# Reading a nanobody interface on ATP synthase subunit F

The target is V-type ATP synthase subunit F from Candidatus Nanohaloarchaea: MRSIATLGTKDFNLGFKLAGVDKTYTDTSEFEQILDEGRHGILVVQGDTYQELPGRLRERADSSAEPVVVPLSEEAESERLDRKIKQAIGTDITE

The starting binder is a nanobody: QVQLAESGGGLVQPGGSLRLSCSASGGRAEIYVNGWYRQAPGKQRELVASILTVPVVMTNYADSVKGRFTISRDNVEKRVYLEMNNLKPEDTAVYYCNAFDVSGEYWGQGTQVTVSS

Predicted starting complex, target first:
């Protein structure tokens, strides 16, 4: 099973760490390296962090298969999020 | 902001069972992690169980409760449950519901669980 990692503020990452996610990142400068290395199956990115990325990196994230990048924002954008999660795990999690 | 409310605490004999419930209201963002913590008198608050729901469902338990406690979540009702079986006196504590959304961490007020003959 592919691993899960997160990128966001320390507070954002804390919830994931407490739920058992081992690898968390806080430094957005590492984003391109994380994509290049392909060590994770899913990278959950805090929405504000994602929106601050250069457009080139956001486009790269949108097309990435390893990791599948899942931005998570204050707005519950369920359609796009569901598609990204389904892509990463091959199942429909809304059911 | 998200508001959390616990229920289901009480007095129970050793070996008994309780089911704690936590409801969430008032938030707009999706809650991606829920947890139950407990604090006994004179001790630090400790994690009992947690459930991640994004990107996939993952649960985690303190060693002291594995096999006895079960965390679950009803995403439709925005309720989190802690089913506690085979309770022991050392499980006596105030139990707190916890949640994370992208904006931060939230806590309930706590519910007392007392396991005593």
């Amino acid at each position: 099973m592919r691993s899960i990692a997160t990128l966001g503020t320390k507070d954002f990452n804390l919830g994931f760490k407490l739920a058992g996610v081992d690898k968390t990142y806080t430094d957005t400068s590492e984003f391109e390296q994380i994509l290049d290395e392909g060590r994770h199956g899913i990278l959950v990115v805090q929405g504000d962090t994602y929106q601050e990325l250069p457009g080139r990196l956001r486009e790269r994230a949108d097309s990435s298969a390893e990791p599948v990048v899942v931005p998570l924002s204050e707005e519950a954008e369920s359609e796009r999020l569901d598609r990204k999660i389904k892509q990463a795990i091959g199942t429909d999690i809304t059911e | 902001q998200v508001q959390l409310a616990e229920s289901g605490g009480g007095l129970v004999q050793p070996g008994g069972s309780l089911r704690l419930s936590c409801s969430a209201s008032g938030g707009r963002a999706e809650i991606y992690v829920n947890g139950w913590y407990r604090q006994a008198p004179g001790k630090q608050r400790e994690l009992v169980a947690s459930i991640l729901t994004v990107p996939v469902v993952m649960t985690n338990y303190a060693d002291s409760v594995k096999g006895r406690f079960t965390i679950s979540r009803d995403n439709v009702e925005k309720r989190v449950y802690l089913e506690m079986n085979n309770l022991k006196p050392e499980d006596t504590a105030v139990y707190y519901c916890n949640a994370f959304d992208v904006s931060g961490e939230y806590w309930g007020q706590g519910t007392q669980v007392t396991v005593s003959s």

The site includes a target helix carrying F12, L14, G15, F16, L18 and A19, hydrophobic strand residues I4, I42, V44 and L72, and a loop bearing acidic E74. Numbering runs sequentially along each chain, without an antibody scheme. Structures and binding effects here are model predictions, and experiments might disagree.

Each variant is compared with its parent, the best design so far. Mutations are always in the binder.

## 1. V33S, S50D, V56I, F100Y

Binder V33 touches target G15 and A19, S50 hydrogen-bonds to L18's backbone, V56 meets I89, and F100 covers L14, G15 and L18. Changing them together brings a large predicted loss. No reliable pose emerges; added polarity against the helix may be responsible.

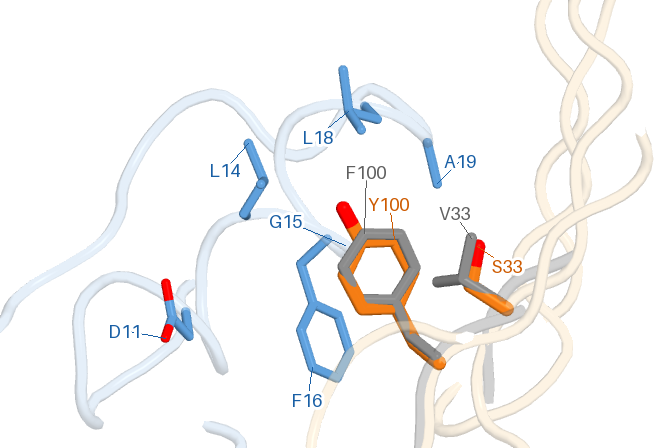
F100Y and V33S overlaid on the parent's pose near target L14, G15, L18 and A19, with old side chains gray, new ones orange and target residues blue. Only one of the repeated predictions is pictured each time, with dashes for its possible hydrogen bonds; only those that persist from model to model count as bonds in the text.

## 2. V33T, P55I, M58Y, V102F

Besides V33, this changes P55, which rests on target I4, I42 and V44; M58, which grazes I4, A19 and G20; and V102, which contacts F12 and L72 through E74. The set is expected to hurt. Its placement is uncertain, though crowding by larger side chains is plausible.

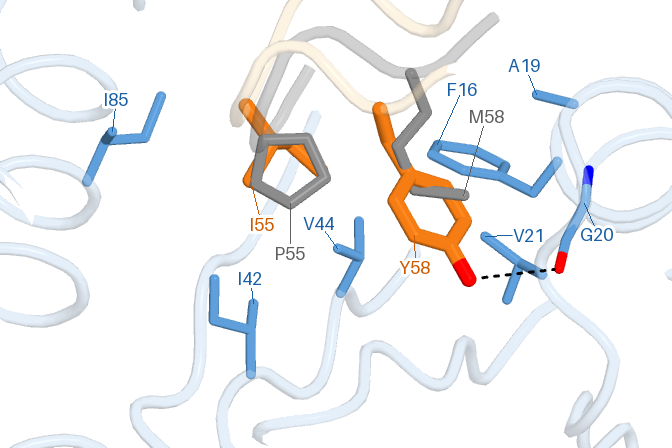
P55I and M58Y near target A19, G20, I42 and V44.

## 3. Y32R, V33A, S50R, S103T

Binder Y32 hydrogen-bonds to target F12's backbone and nestles against F12, G15, F16 and L72. V33 and S50 face the helix, while S103 hydrogen-bonds to E74. This is a much poorer predicted binder, with no dependable pose. Arginines may suit the hydrophobic helix badly.

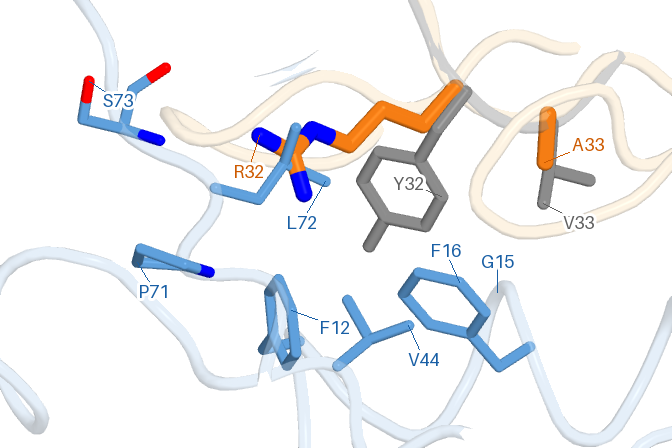
Y32R and V33A overlaid on the parent's pose near target F12, G15 and F16.

## 4. F100M, V102N

Binder F100 lies on the target helix, and V102 spans F12 and the E74 loop. The pair is predicted to impair binding severely. The model cannot place it confidently; losing an aromatic ring or a nonpolar contact could each matter.

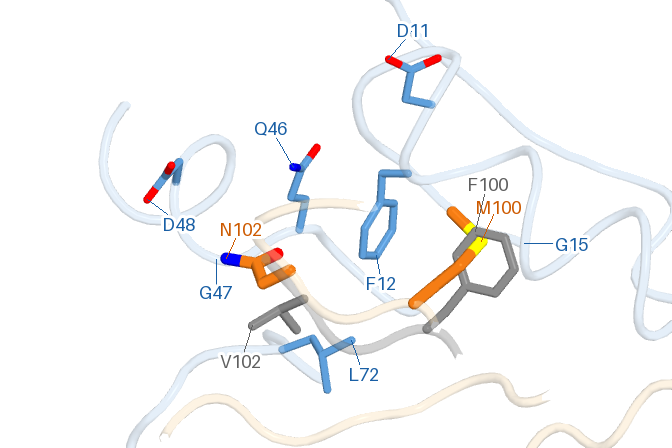
V102N and F100M near target F12, G15 and L72.

## 5. Y32H, F100D

Both original aromatics touch target G15. Replacing them is expected to hurt greatly, and the pose becomes uncertain. Histidine offers less hydrophobic surface, and aspartate would bring charge beside target L14 and L18.

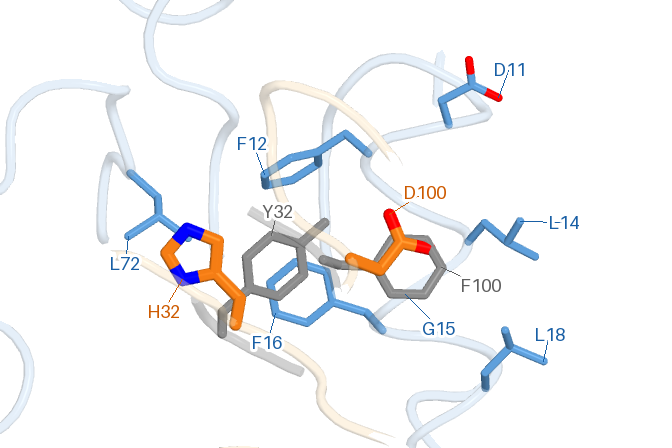
F100D and Y32H overlaid on the parent's pose near target F12, L14, G15 and L18.

## 6. Y32V, V102I

Binder Y32 and V102 share target F12 and L72 as partners. The result is a large predicted loss, without a trustworthy pose. V102I is chemically modest, so suspicion falls on losing tyrosine's ring and hydroxyl, though neither change is isolated.

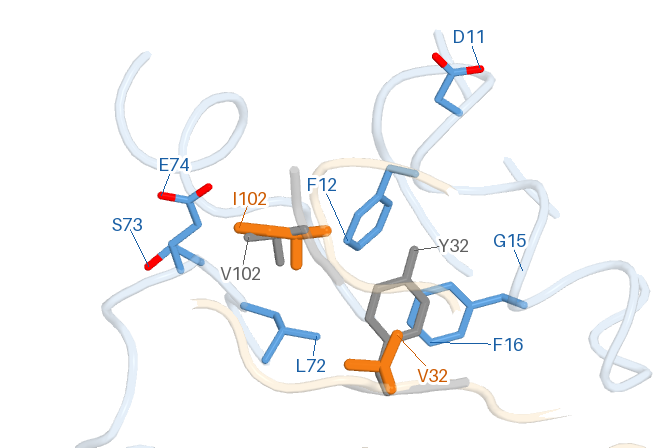
V102I and Y32V near target F12, F16 and L72.

## 7. E30I, V54I

Binder E30 has no steady contact, while V54 touches target L72. The pair is predicted to improve binding and becomes the parent. I30 now reaches A76, and I54 keeps L72. Extra nonpolar surface may help, as may removing a negative charge near the acidic loop.

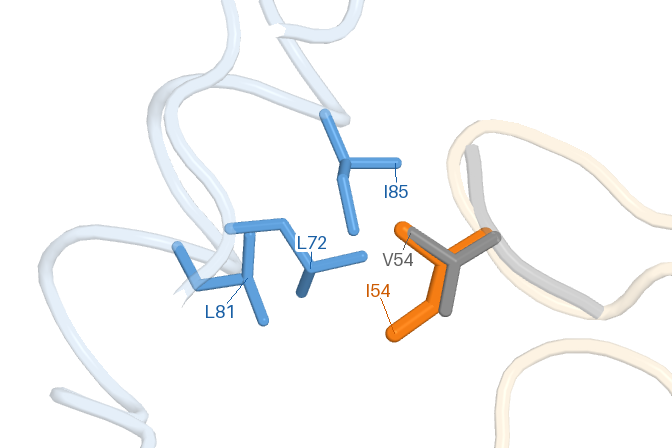
V54I near target L72, L81 and I85.

## 8. P55Y

Binder P55 sits against target I4, I42 and V44. Tyrosine here makes a far poorer predicted binder. It retains I42 and V44 and reaches V70 and I85, but leaves I4. Binder L52 shifts from A19 to I4, M58 meets V21, and N60 hydrogen-bonds to L18's backbone. Despite these new contacts, the rearrangement suggests that proline's compact shape fits better.

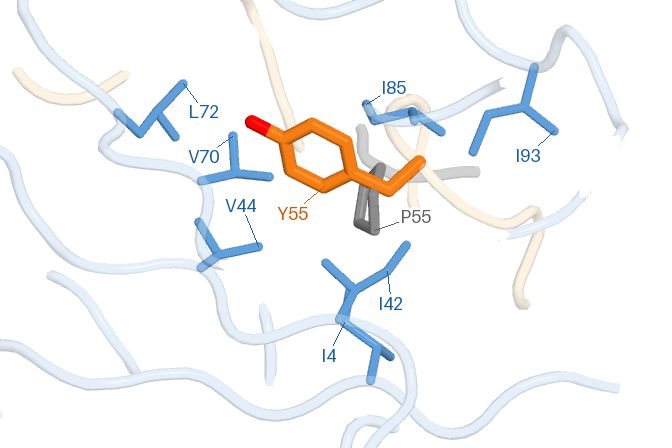
P55Y near target I4, I42, V44, V70 and I85.

## 9. P55D

The same proline on the strand patch now becomes aspartate. Predicted binding drops sharply, and no convincing pose remains. Burying a carboxylate among hydrocarbons is probably costly, and proline's backbone constraint is also gone.

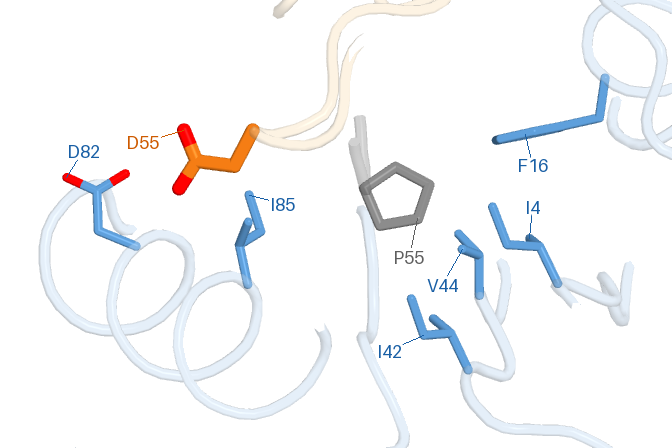
P55D overlaid on the parent's pose near target I4, I42 and V44.

## 10. A29L

Binder A29 touches target E74. Leucine gives a predicted gain and is carried forward. Yet L29 has no steady contact, Y32 loses G15, and S103 loses its hydrogen bond to E74. The contacts do not explain this result.

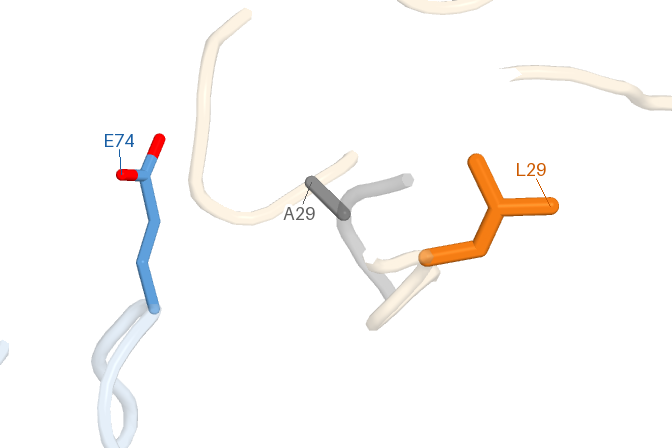
A29L near target E74.

## 11. V33Q, V56Y, D101T, S103R

In the parent, V33 contacts target G15 and A19, V56 only brushes I4, I42 and I89, D101 has no steady partner, and S103 touches E74. The combination is expected to help and becomes the parent.

Q33 hydrogen-bonds to G15's backbone. Y56 lies against M1, I4, I42 and I89 and hydrogen-bonds to R2's backbone. R103 forms a salt bridge with E74, while T101 stays unengaged. Binder R28, L29 and I30 also gain contacts with E75, E74 and L72, respectively. Fuller packing and charge pairing both seem useful, but no single mutation can claim the credit.

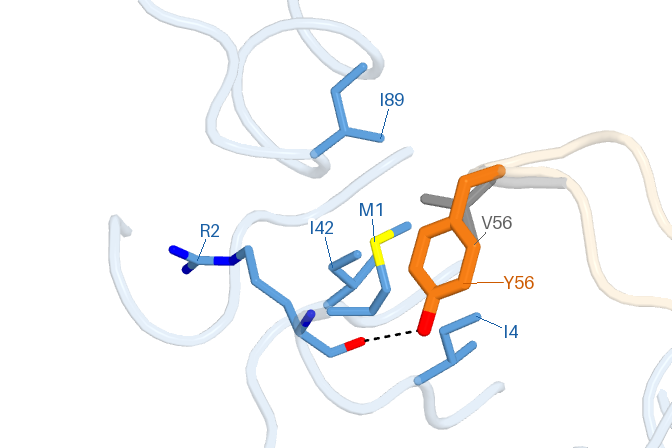
V56Y near target M1, R2, I4, I42 and I89.

## 12. I30E, R103S

Binder I30 lies along target L72 and E74 through A76, and R103 pairs with E74. Restoring their starting identities is predicted to impair binding. E30 keeps only the backbone-to-backbone hydrogen bond with E74, S103 scarcely reaches E74, and binder R28 loses its packing against E75. Weaker packing and a more negative surface facing the acidic loop could both contribute.

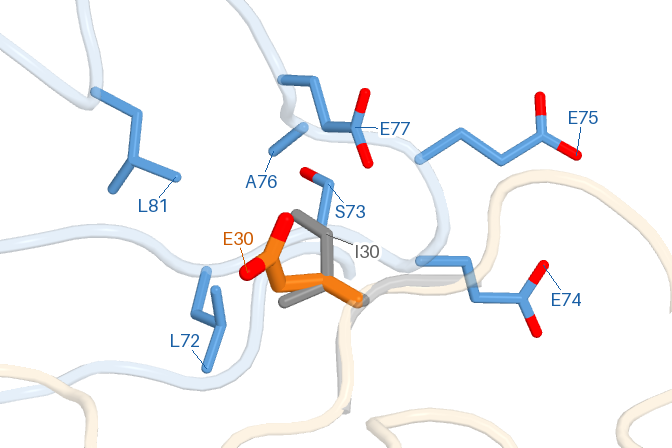
I30E near target L72, E74, E75 and A76.

## 13. R28L, L29F, Y32L, P55F

Binder R28 touches target E75 and shares a backbone hydrogen bond with A76. L29 meets E74, Y32 the helix, and P55 the strands. This is a much poorer predicted binder, with no settled pose. Changes at 32 and 55 echo earlier losses, suggesting that hydrophobicity cannot replace shape.

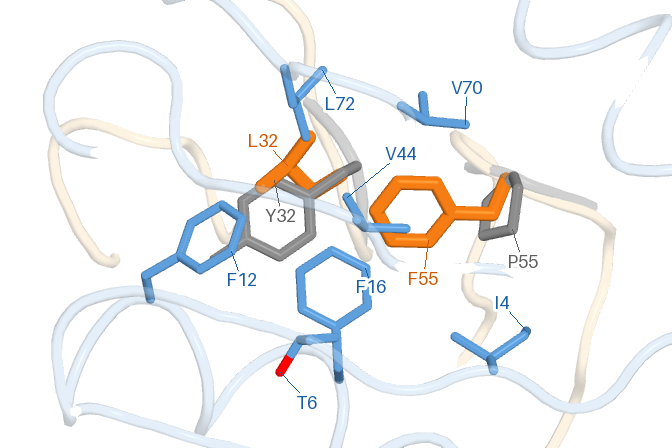
P55F and Y32L overlaid on the parent's pose near target I4, F12, F16 and V44.

## 14. S50L

Binder S50 hydrogen-bonds to target L18's backbone. Leucine leaves predicted binding about level, so the parent stays. L50 contacts L18 and A19, and binder N60 picks up a hydrogen bond to L18's backbone, while Q33 loses its packing against G15. These exchanges may roughly cancel.

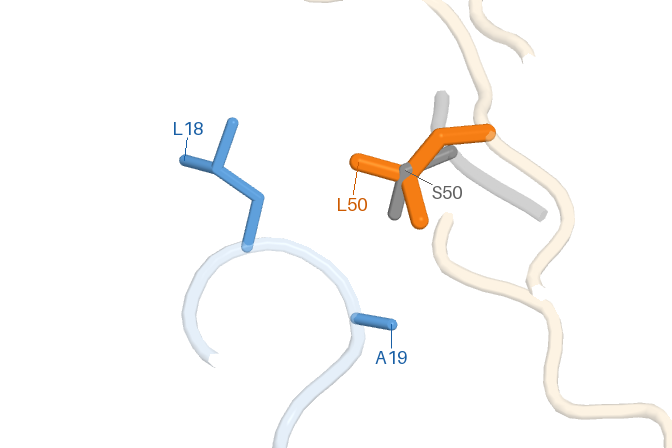
S50L near target L18 and A19.

## 15. L29F, S50N, L52F, F100L

Binder L29 touches target E74, while S50, L52 and F100 line the helix, with L52 against F16 and A19. The set is expected to hurt badly and cannot be placed reliably. Crowding at 52 or lost aromatic coverage at 100 might explain it.

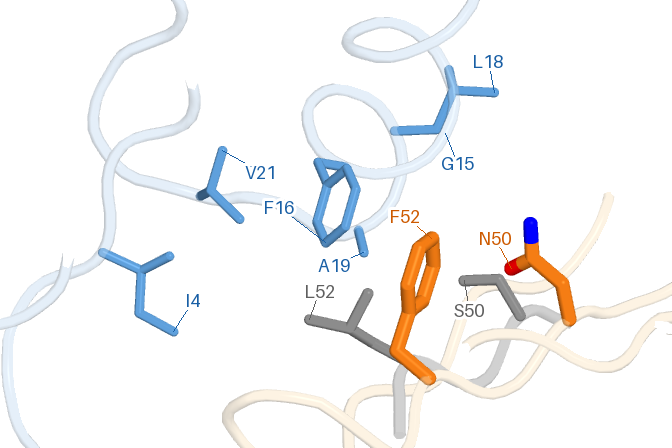
L52F and S50N near target F16, L18 and A19.

## 16. Y32L

Binder Y32 still bonds to target F12's backbone and fits among F12, G15, F16 and L72. This mutation alone causes a large predicted loss and leaves the pose unresolved. Leucine lacks both ring and hydroxyl, so either or both may be needed. Losing Y32 could also account for variants 3, 5, 6 and 13.

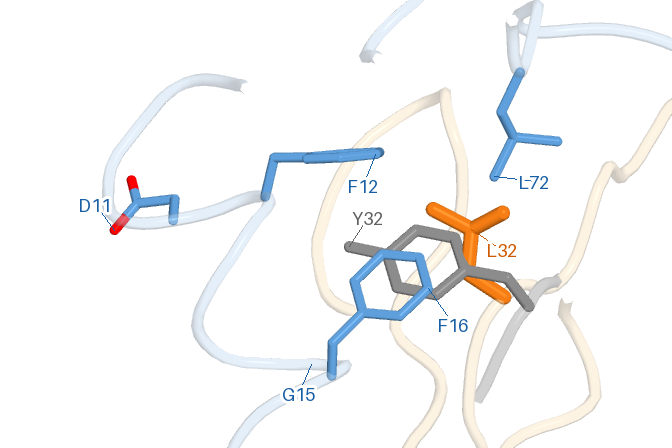
Y32L overlaid on the parent's pose near target F12, G15, F16 and L72.

## 17. R28K, I30T

Binder R28 and I30 both hold the target's E74 loop. Predicted binding is essentially unchanged, and the parent stays. K28 keeps E75 but loses the backbone bond with A76, and binder V102 loses contact with target Q46. T30 trades packing for added hydrogen bonds to the backbones of E74 and A76, which may compensate.

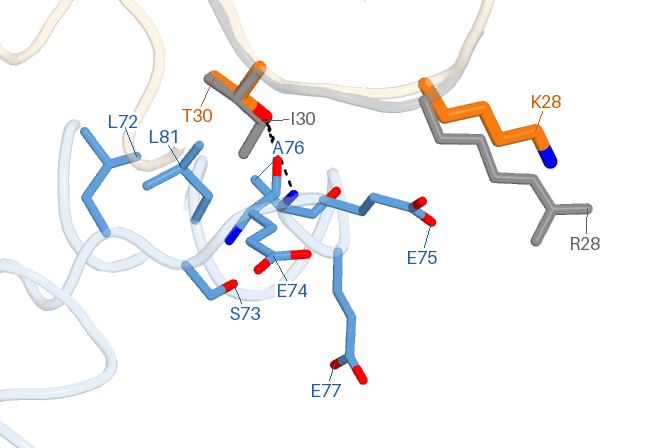
I30T and R28K near target E74, E75 and A76.

## What this target wants

The best design is variant 11, a far better predicted binder than the start, with a confidently modelled interface. It carries A29L, E30I, V33Q, V54I, V56Y, D101T and S103R.

Its sequence is: QVQLAESGGGLVQPGGSLRLSCSASGGRLIIYQNGWYRQAPGKQRELVASILTIPYVMTNYADSVKGRFTISRDNVEKRVYLEMNNLKPEDTAVYYCNAFTVRGEYWGQGTQVTVSS

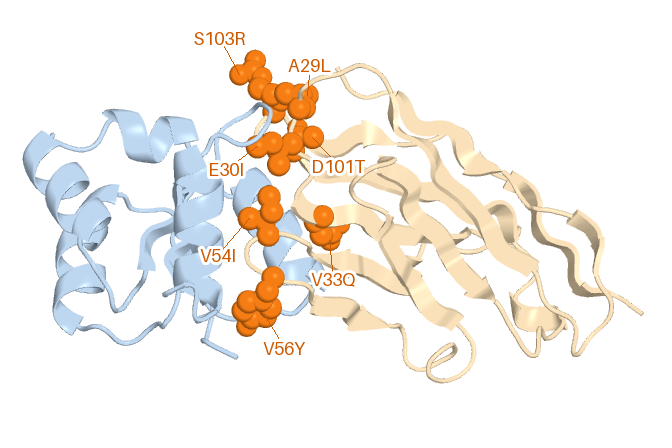
The whole final complex, with the target pale blue, the binder pale orange and side chains that differ from the start as orange spheres.

The predictions most clearly favor keeping binder Y32 against target F12 and F16, and compact P55 on I4, I42 and V44. They also support keeping L52, F100 and V102 as hydrophobic cover, although these change only alongside other positions. Position 50 accepts serine or leucine.

Around that core, the predictions favor leucine at 29, for unclear reasons. In combination, they favor isoleucine at 54, tyrosine at 56, glutamine at 33 reaching the helix backbone, and, facing the acidic loop, arginine at 103 with uncharged isoleucine or threonine at 30. They argue against shrinking Y32, putting bulk or charge at 55 and, less certainly, bringing charge onto the hydrophobic helix or acid near E74.